Designing a minibinder against Pseudomonas profilin

A tyrosine on one strand of Pseudomonas profilin is touched by all three helices of the 66-residue minibinder reviewed here. Around it lies a largely hydrophobic stretch of sheet, bordered by helices and a short polar loop.

Target sequence: MNTWQSYVDLNLVGAGLEHAAILGYDGQVWACSAGFAPSLEEITVLHSLFDLPLSALRYGFILDRRKYFTLYVNAHGLLGRRGSRGCVCIKTPEELVIGVYNEELHGSKALKIVETFTDYLRILSF

Starting binder: DEDFQKFMKSDDIEYIRALIAHYERLEEEFEAILEEDPGDEDARANLREVRAYKAHHERLLRRLEQ

Predicted structure:
Amino acid sequence: MNTWQSYVDLNLVGAGLEHAAILGYDGQVWACSAGFAPSLEEITVLHSLFDLPLSALRYGFILDRRKYFTLYVNAHGLLGRRGSRGCVCIKTPEELVIGVYNEELHGSKALKIVETFTDYLRILSF
Amino acid sequence: DEDFQKFMKSDDIEYIRALIAHYERLEEEFEAILEEDPGDEDARANLREVRAYKAHHERLLRRLEQ
């Protein structure tokens, strides 16, 4: 059983996200929900934006061929929107966790789902 | 809510000003879309979110400048 895939399916999608992915810093996909397919190029650009917050604000970003404008960015997180839909991207020391939400879930709830999961990962690292 | 405010906690005044400027630009963009098409539900939802984020950061800026 792929433990990372169980996290995507149960802790992220099962909690209400439309899609989710857990990625390594090299852009390796450790787990990804069905029908969500960000490319290596998209993931590489996304990783760079945590160090380039003004570029993230100005240009937005692309995941799975969908353009998002940046609603907020800091060193650990990037929030994007595309209409009433959006995504939450949270950096941990070893992973990037992405959650995609649709119109049925408010972005603040999506943020809570992803942060609850990344906080759990931080506890396991102790 | 608490998780939302914790995530956006910052004392970088110059960056907070950059965020506010970003929200002002987005506001103008979505207002223009709604002027052309008042029934655009995506633009209306985006405008509500952008205004909420702007208001939050304006309050944060006021606290930090004093």

The structures are computed, and every effect on binding is a model's judgement of the interface rather than a measurement.

The central tyrosine is target Y72. Binder helix 1 sits between the sheet and the target helix bearing L111, helix 2 runs from target P53 to F69, and helix 3 reaches target R81, G83 and S84. Each variant is built on and compared with the incumbent, the best design so far.

The first variant is F4→Y + H22→Y. In helix 1, binder F4 only grazes target L111, while H22 in helix 2 rests on target L57 and hydrogen-bonds to the T70 backbone. The variant is predicted to bind more tightly and becomes the incumbent. Y4 lies against target S108 and L111, and Y22 keeps the histidine's contacts while adding a hydrogen bond to the target L57 backbone. The longer reach of either tyrosine could account for the gain.

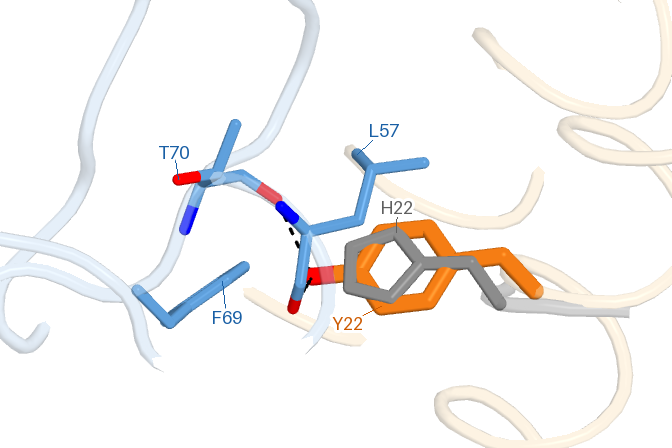
Binder H22→Y beside target L57, F69 and T70, with the old side chain gray, the new one orange and target residues blue. Here and below, any dashes link polar atoms that lie close in one sampled model; a bond that most other predictions lack is treated as absent in the text.

In Y22→V + A45→I, valine replaces the tyrosine bonded to the backbones of target L57 and T70, and isoleucine replaces a helix 3 alanine that brushes target R81 and S84. The modelled interaction gets much weaker. I45 meets target G83 and S84, and V22 still touches target L57 but cannot make either hydrogen bond. Their loss is a likely cause, though the bulkier isoleucine may contribute.

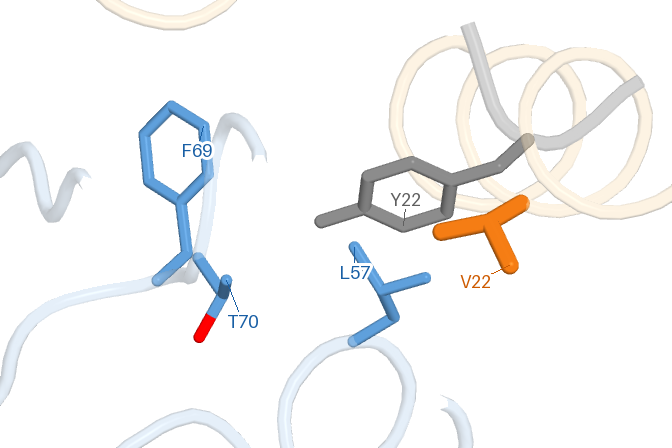
Binder Y22→V with target L57, F69 and T70.

I20→L + Y22→H changes the same backbone-bonding tyrosine, along with a helix 2 residue that has no lasting contact with the target. By the model, this variant is less likely to bind. L20 also stays off the target, and H22 bonds to the backbone of target T70 but not L57. This suggests that the tyrosine's extra bond matters, although L20 could act through the binder's own fold.

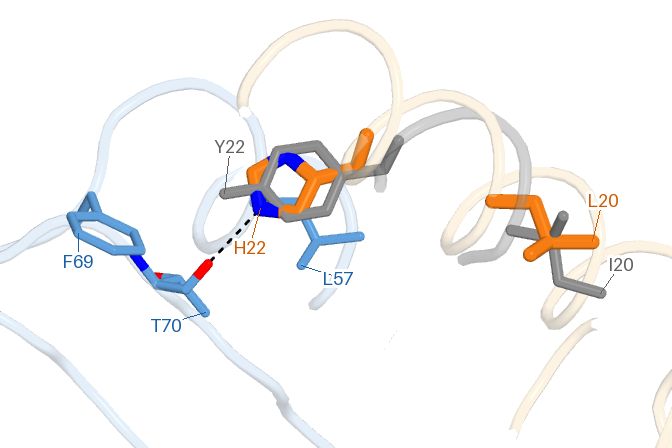
Binder I20→L + Y22→H, shown with target L57, F69 and T70.

Next comes D3→E + N46→D. Binder D3 in helix 1 forms a salt bridge with target K112, and N46 in helix 3 touches target F69 and hydrogen-bonds to R81 and the G83 backbone. Predicted binding is about the same, so the incumbent stays. D46 gains a salt bridge with target R81, while E3 leaves target K112 and sits near the like charges of E115 and D119. The two electrostatic changes may cancel.

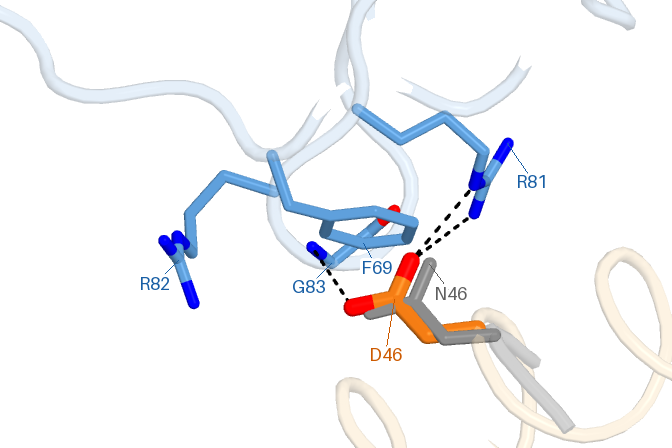
Binder N46→D among target F69, R81, R82 and G83.

F7→L + D42→S alters both ends of the interface. Binder F7 fills a pocket lined by target Y72, G77, L79, I90, L111 and E115, and D42 in helix 3 touches target G83 and hydrogen-bonds to S84. The model sees little difference, and neither substitution is kept. L7 stays in the pocket, losing target L111 and E115 but reaching H76, and S42 touches the loop without the hydrogen bonds. Leucine appears to preserve enough of the hydrophobic fit.

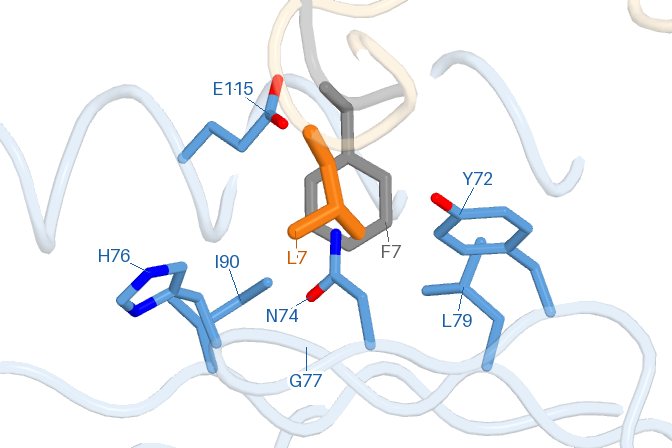
Binder F7→L amid target Y72, N74, H76, G77, L79, I90 and E115.

Both substitutions in L19→K + Y22→W fall on helix 2, where L19 lies between target L57 and Y72, and Y22 bonds to the target backbone at L57 and T70. The variant is far less likely to bind, by the model, which cannot place it reliably. With no contacts to inspect, a charge in a hydrophobic patch and an oversized ring lacking the hydroxyl are both plausible causes.

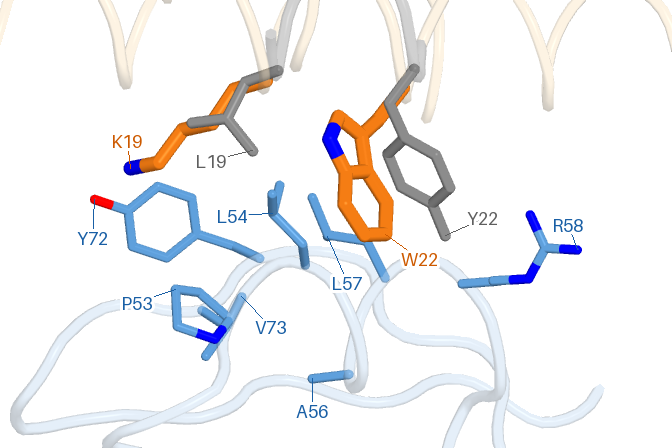
Binder L19→K + Y22→W laid onto the incumbent's pose, near target P53, L54, L57, Y72 and V73.

Y15→I + E49→R follows. Binder Y15 in helix 2 covers target P53 and L54 and hydrogen-bonds to the V73 backbone, while E49 in helix 3 lies along target R81 and bonds to H106. Predicted binding drops sharply. I15 hardly reaches target P53 and loses the backbone bond, and R49 brings a positive charge next to target R81. Lost anchoring, repulsion or both could be responsible.

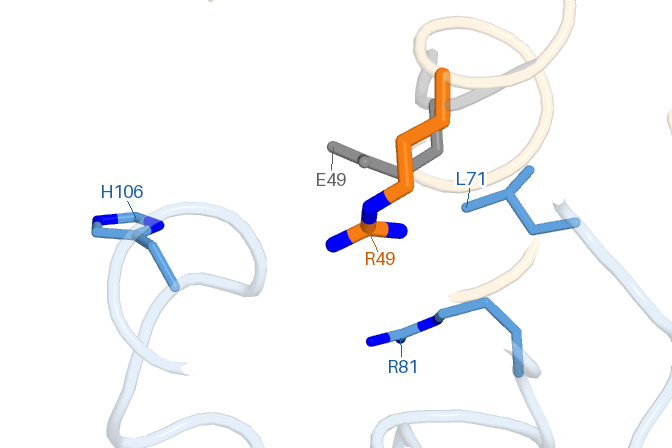
Binder E49→R beside target L71, R81 and H106.

Y4→L + F7→L swaps two helix 1 rings for leucines, one from against target S108 and L111 and the other from the pocket beside target Y72. The modelled interaction is essentially unchanged, and the incumbent is retained. L4 makes no consistent contact, while L7 holds target Y72, H76, G77 and L79. Neither position seems to require an aromatic ring in this background.

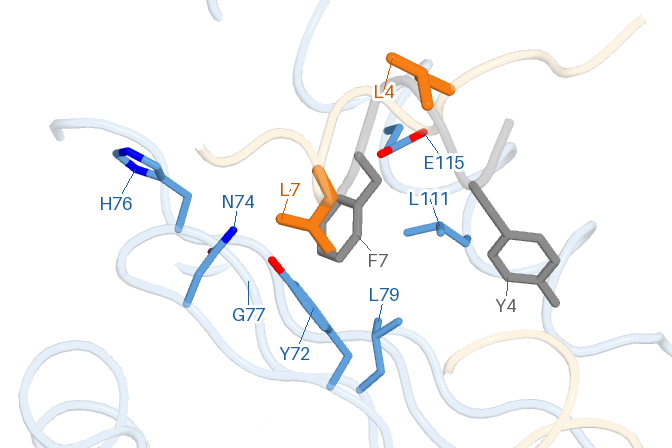
Binder Y4→L + F7→L with target Y72, H76, G77, L79 and L111.

In L26→I + Y53→E, the outgoing helix 2 leucine touches target F69, and the helix 3 tyrosine spreads over target L71, Y72 and L79. This pair is predicted to bind far more weakly, and no dependable binding geometry emerges. A carboxylate on that hydrophobic surface would probably be costly to strip of water, and the beta-branched isoleucine may also fit its helix less well.

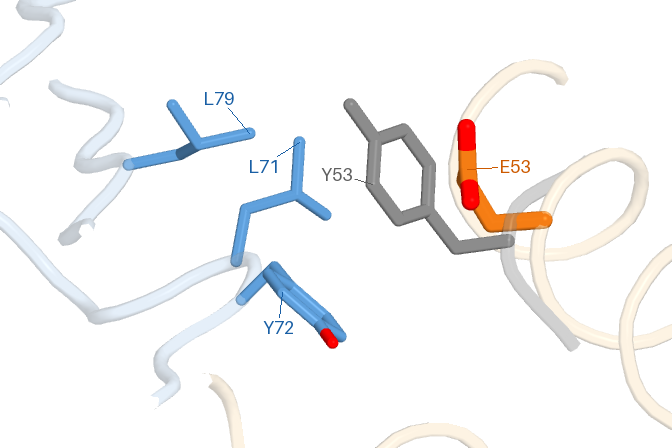
Binder Y53→E superimposed on the incumbent's pose, with target L71, Y72 and L79.

L19→M + D42→H replaces the leucine between target L57 and Y72 and the aspartate bonded to both the side chain and backbone of target S84. The model finds binding much less likely. M19 keeps the leucine's partners and H42 keeps the backbone bond, while binder Y15 slips off target P53 and binder E49 off target R81. These modest changes do not explain so large a drop, especially as S42 gave up both loop bonds with little effect.

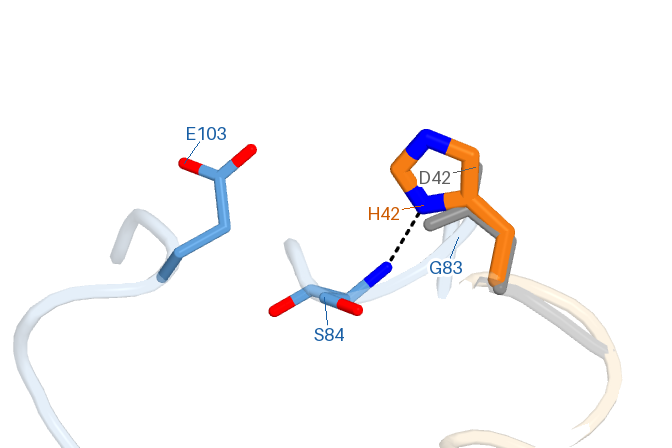
Binder D42→H near target G83, S84 and E103.

With Y4→Q + F30→W, the residues exchanged are the tyrosine against target S108 and L111 and a helix 2 phenylalanine against target F69. Much weaker binding is predicted. Q4 retains only target S108, and W30 still meets target F69, so the contacts offer little explanation. Since L4 was tolerated without a regular contact, suspicion leans toward the bulk of tryptophan, but it is not tested alone.

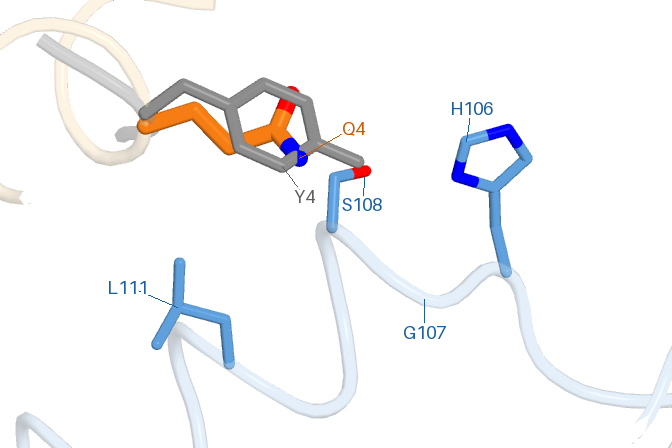
Binder Y4→Q alongside target H106, G107, S108 and L111.

M8→R + V50→Y changes a helix 1 methionine resting on target Y72 and a helix 3 valine that just reaches target L71. The modelled interaction weakens greatly. R8 stays on target Y72 and adds a backbone hydrogen bond, and Y50 settles against target L71, but binder L26 and N46 both lose target F69. The large ring may push its neighbours away, or the new charge may suit its surroundings poorly.

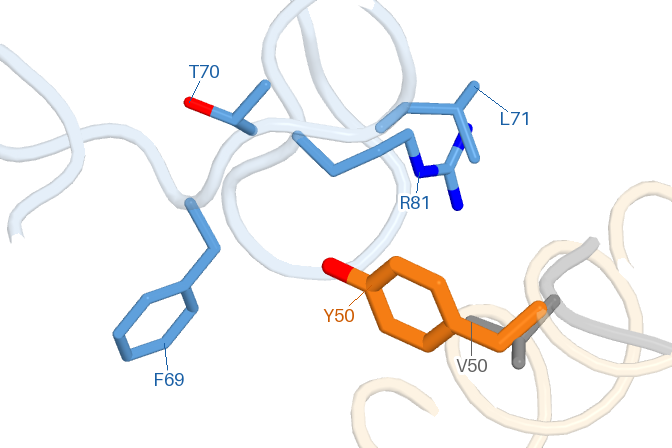
Binder V50→Y with target F69, T70, L71 and R81.

In K6→S + Y23→R, the helix 1 lysine has only a glancing contact with target E115, whereas the helix 2 tyrosine lies on target L71 and hydrogen-bonds to its backbone. Binding becomes far less likely, by the model, and the binder's placement is uncertain. Putting a charge at the central position 23 seems a likelier cause than trimming a peripheral lysine.

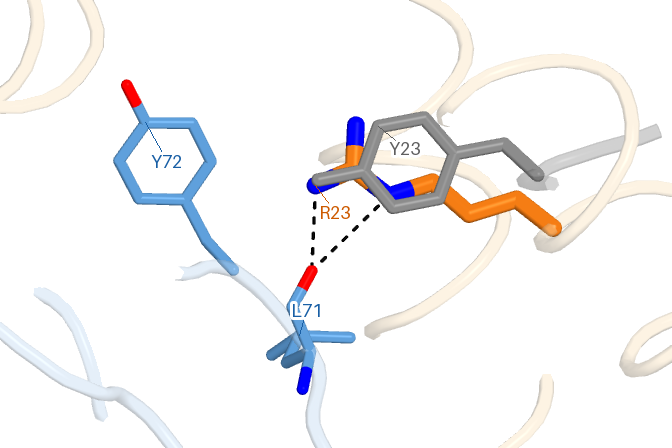
Binder Y23→R laid onto the incumbent's pose beside target L71 and Y72.

E49→Q + Y53→N alters successive turns of helix 3, where E49 contacts target R81 and H106, and Y53 covers target L71, Y72 and L79. The modelled interaction gets stronger, and this variant becomes the incumbent. Q49 touches target L71 and R81, and N53 touches only L71. Binder Y4 now reaches target L71 and L79, and binder D1 bonds to target S108, although the salt bridge to target K112 is lost. A smaller, neutral residue at 53 may let helix 1 settle onto the sheet without the charge that glutamate brought, but Q49 could share the credit.

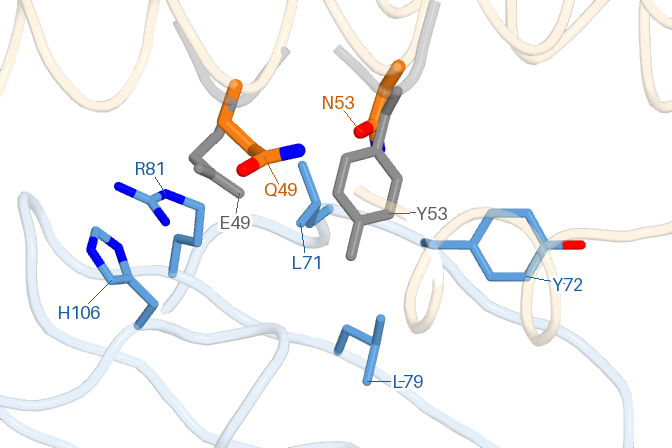
Binder E49→Q + Y53→N over target L71, Y72, L79, R81 and H106.

F7→Y + Y23→E adds a hydroxyl to the ring in the pocket by target L79 and I90, and replaces the tyrosine bonded to the target L71 backbone. Against the new incumbent, it is predicted to bind much more weakly, with no trustworthy placement. The pocket may reject a polar group, and charged glutamate lacks both the ring and the hydrogen-bond donor of Y23. Either might be enough.

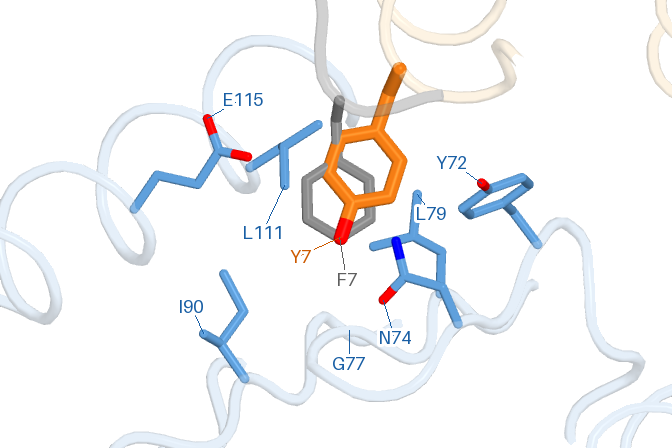
Binder F7→Y among target Y72, N74, G77, L79, I90, L111 and E115.

In Y4→F + E41→T, the tyrosine being replaced contacts target L71, L79, G107, S108 and L111 and bonds to the S108 backbone, while E41 in helix 3 skims target S84. Predicted binding holds roughly level, leaving the incumbent in place. F4 loses the hydrogen bond and target L71 but keeps the other partners. The hydroxyl at position 4 therefore looks dispensable.

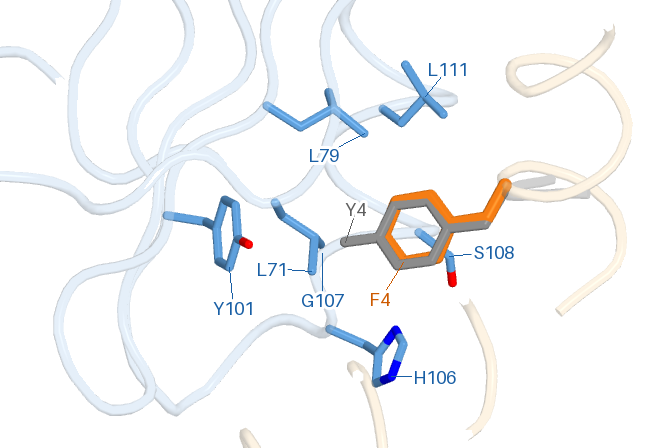
Binder Y4→F with target L71, L79, G107, S108 and L111.

The best design overall carries F4→Y + H22→Y + E49→Q + Y53→N and is predicted to bind more tightly than the starting binder.

Final binder: DEDYQKFMKSDDIEYIRALIAYYERLEEEFEAILEEDPGDEDARANLRQVRANKAHHERLLRRLEQ

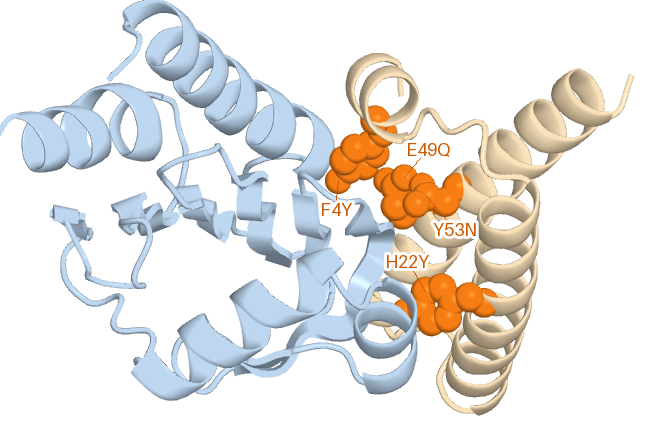
The final complex, with the target pale blue, the binder pale orange and side chains that differ from the start as orange spheres.

The predictions favor a binder that covers the hydrophobic sheet with uncharged side chains and hydrogen-bonds to exposed target backbone. Helix 2 appears to carry much of the interface, with tyrosines at 15, 22 and 23 bonding to target V73, T70 and L71 respectively. Alongside them, binder L19 sits between target L57 and Y72, and binder L26 and F30 cover target F69. On helix 1, the model accepts phenylalanine or leucine in the pocket at position 7, and tyrosine, phenylalanine or leucine at 4. On helix 3, it prefers the neutral pair Q49 and N53 over target L71, and tolerates serine at 42 and aspartate at 46 near the target loop.

Because the substitutions come in pairs, the cautions for single positions are inferences. The predictions argue against charges at binder positions 8, 19, 23 and 53, a positive residue facing target R81, a hydroxyl in the position 7 pocket, and extra bulk at 22, 30 or 50. Most consistently, they favor keeping the three helix 2 tyrosines, since every variant that replaces one is predicted to bind more weakly.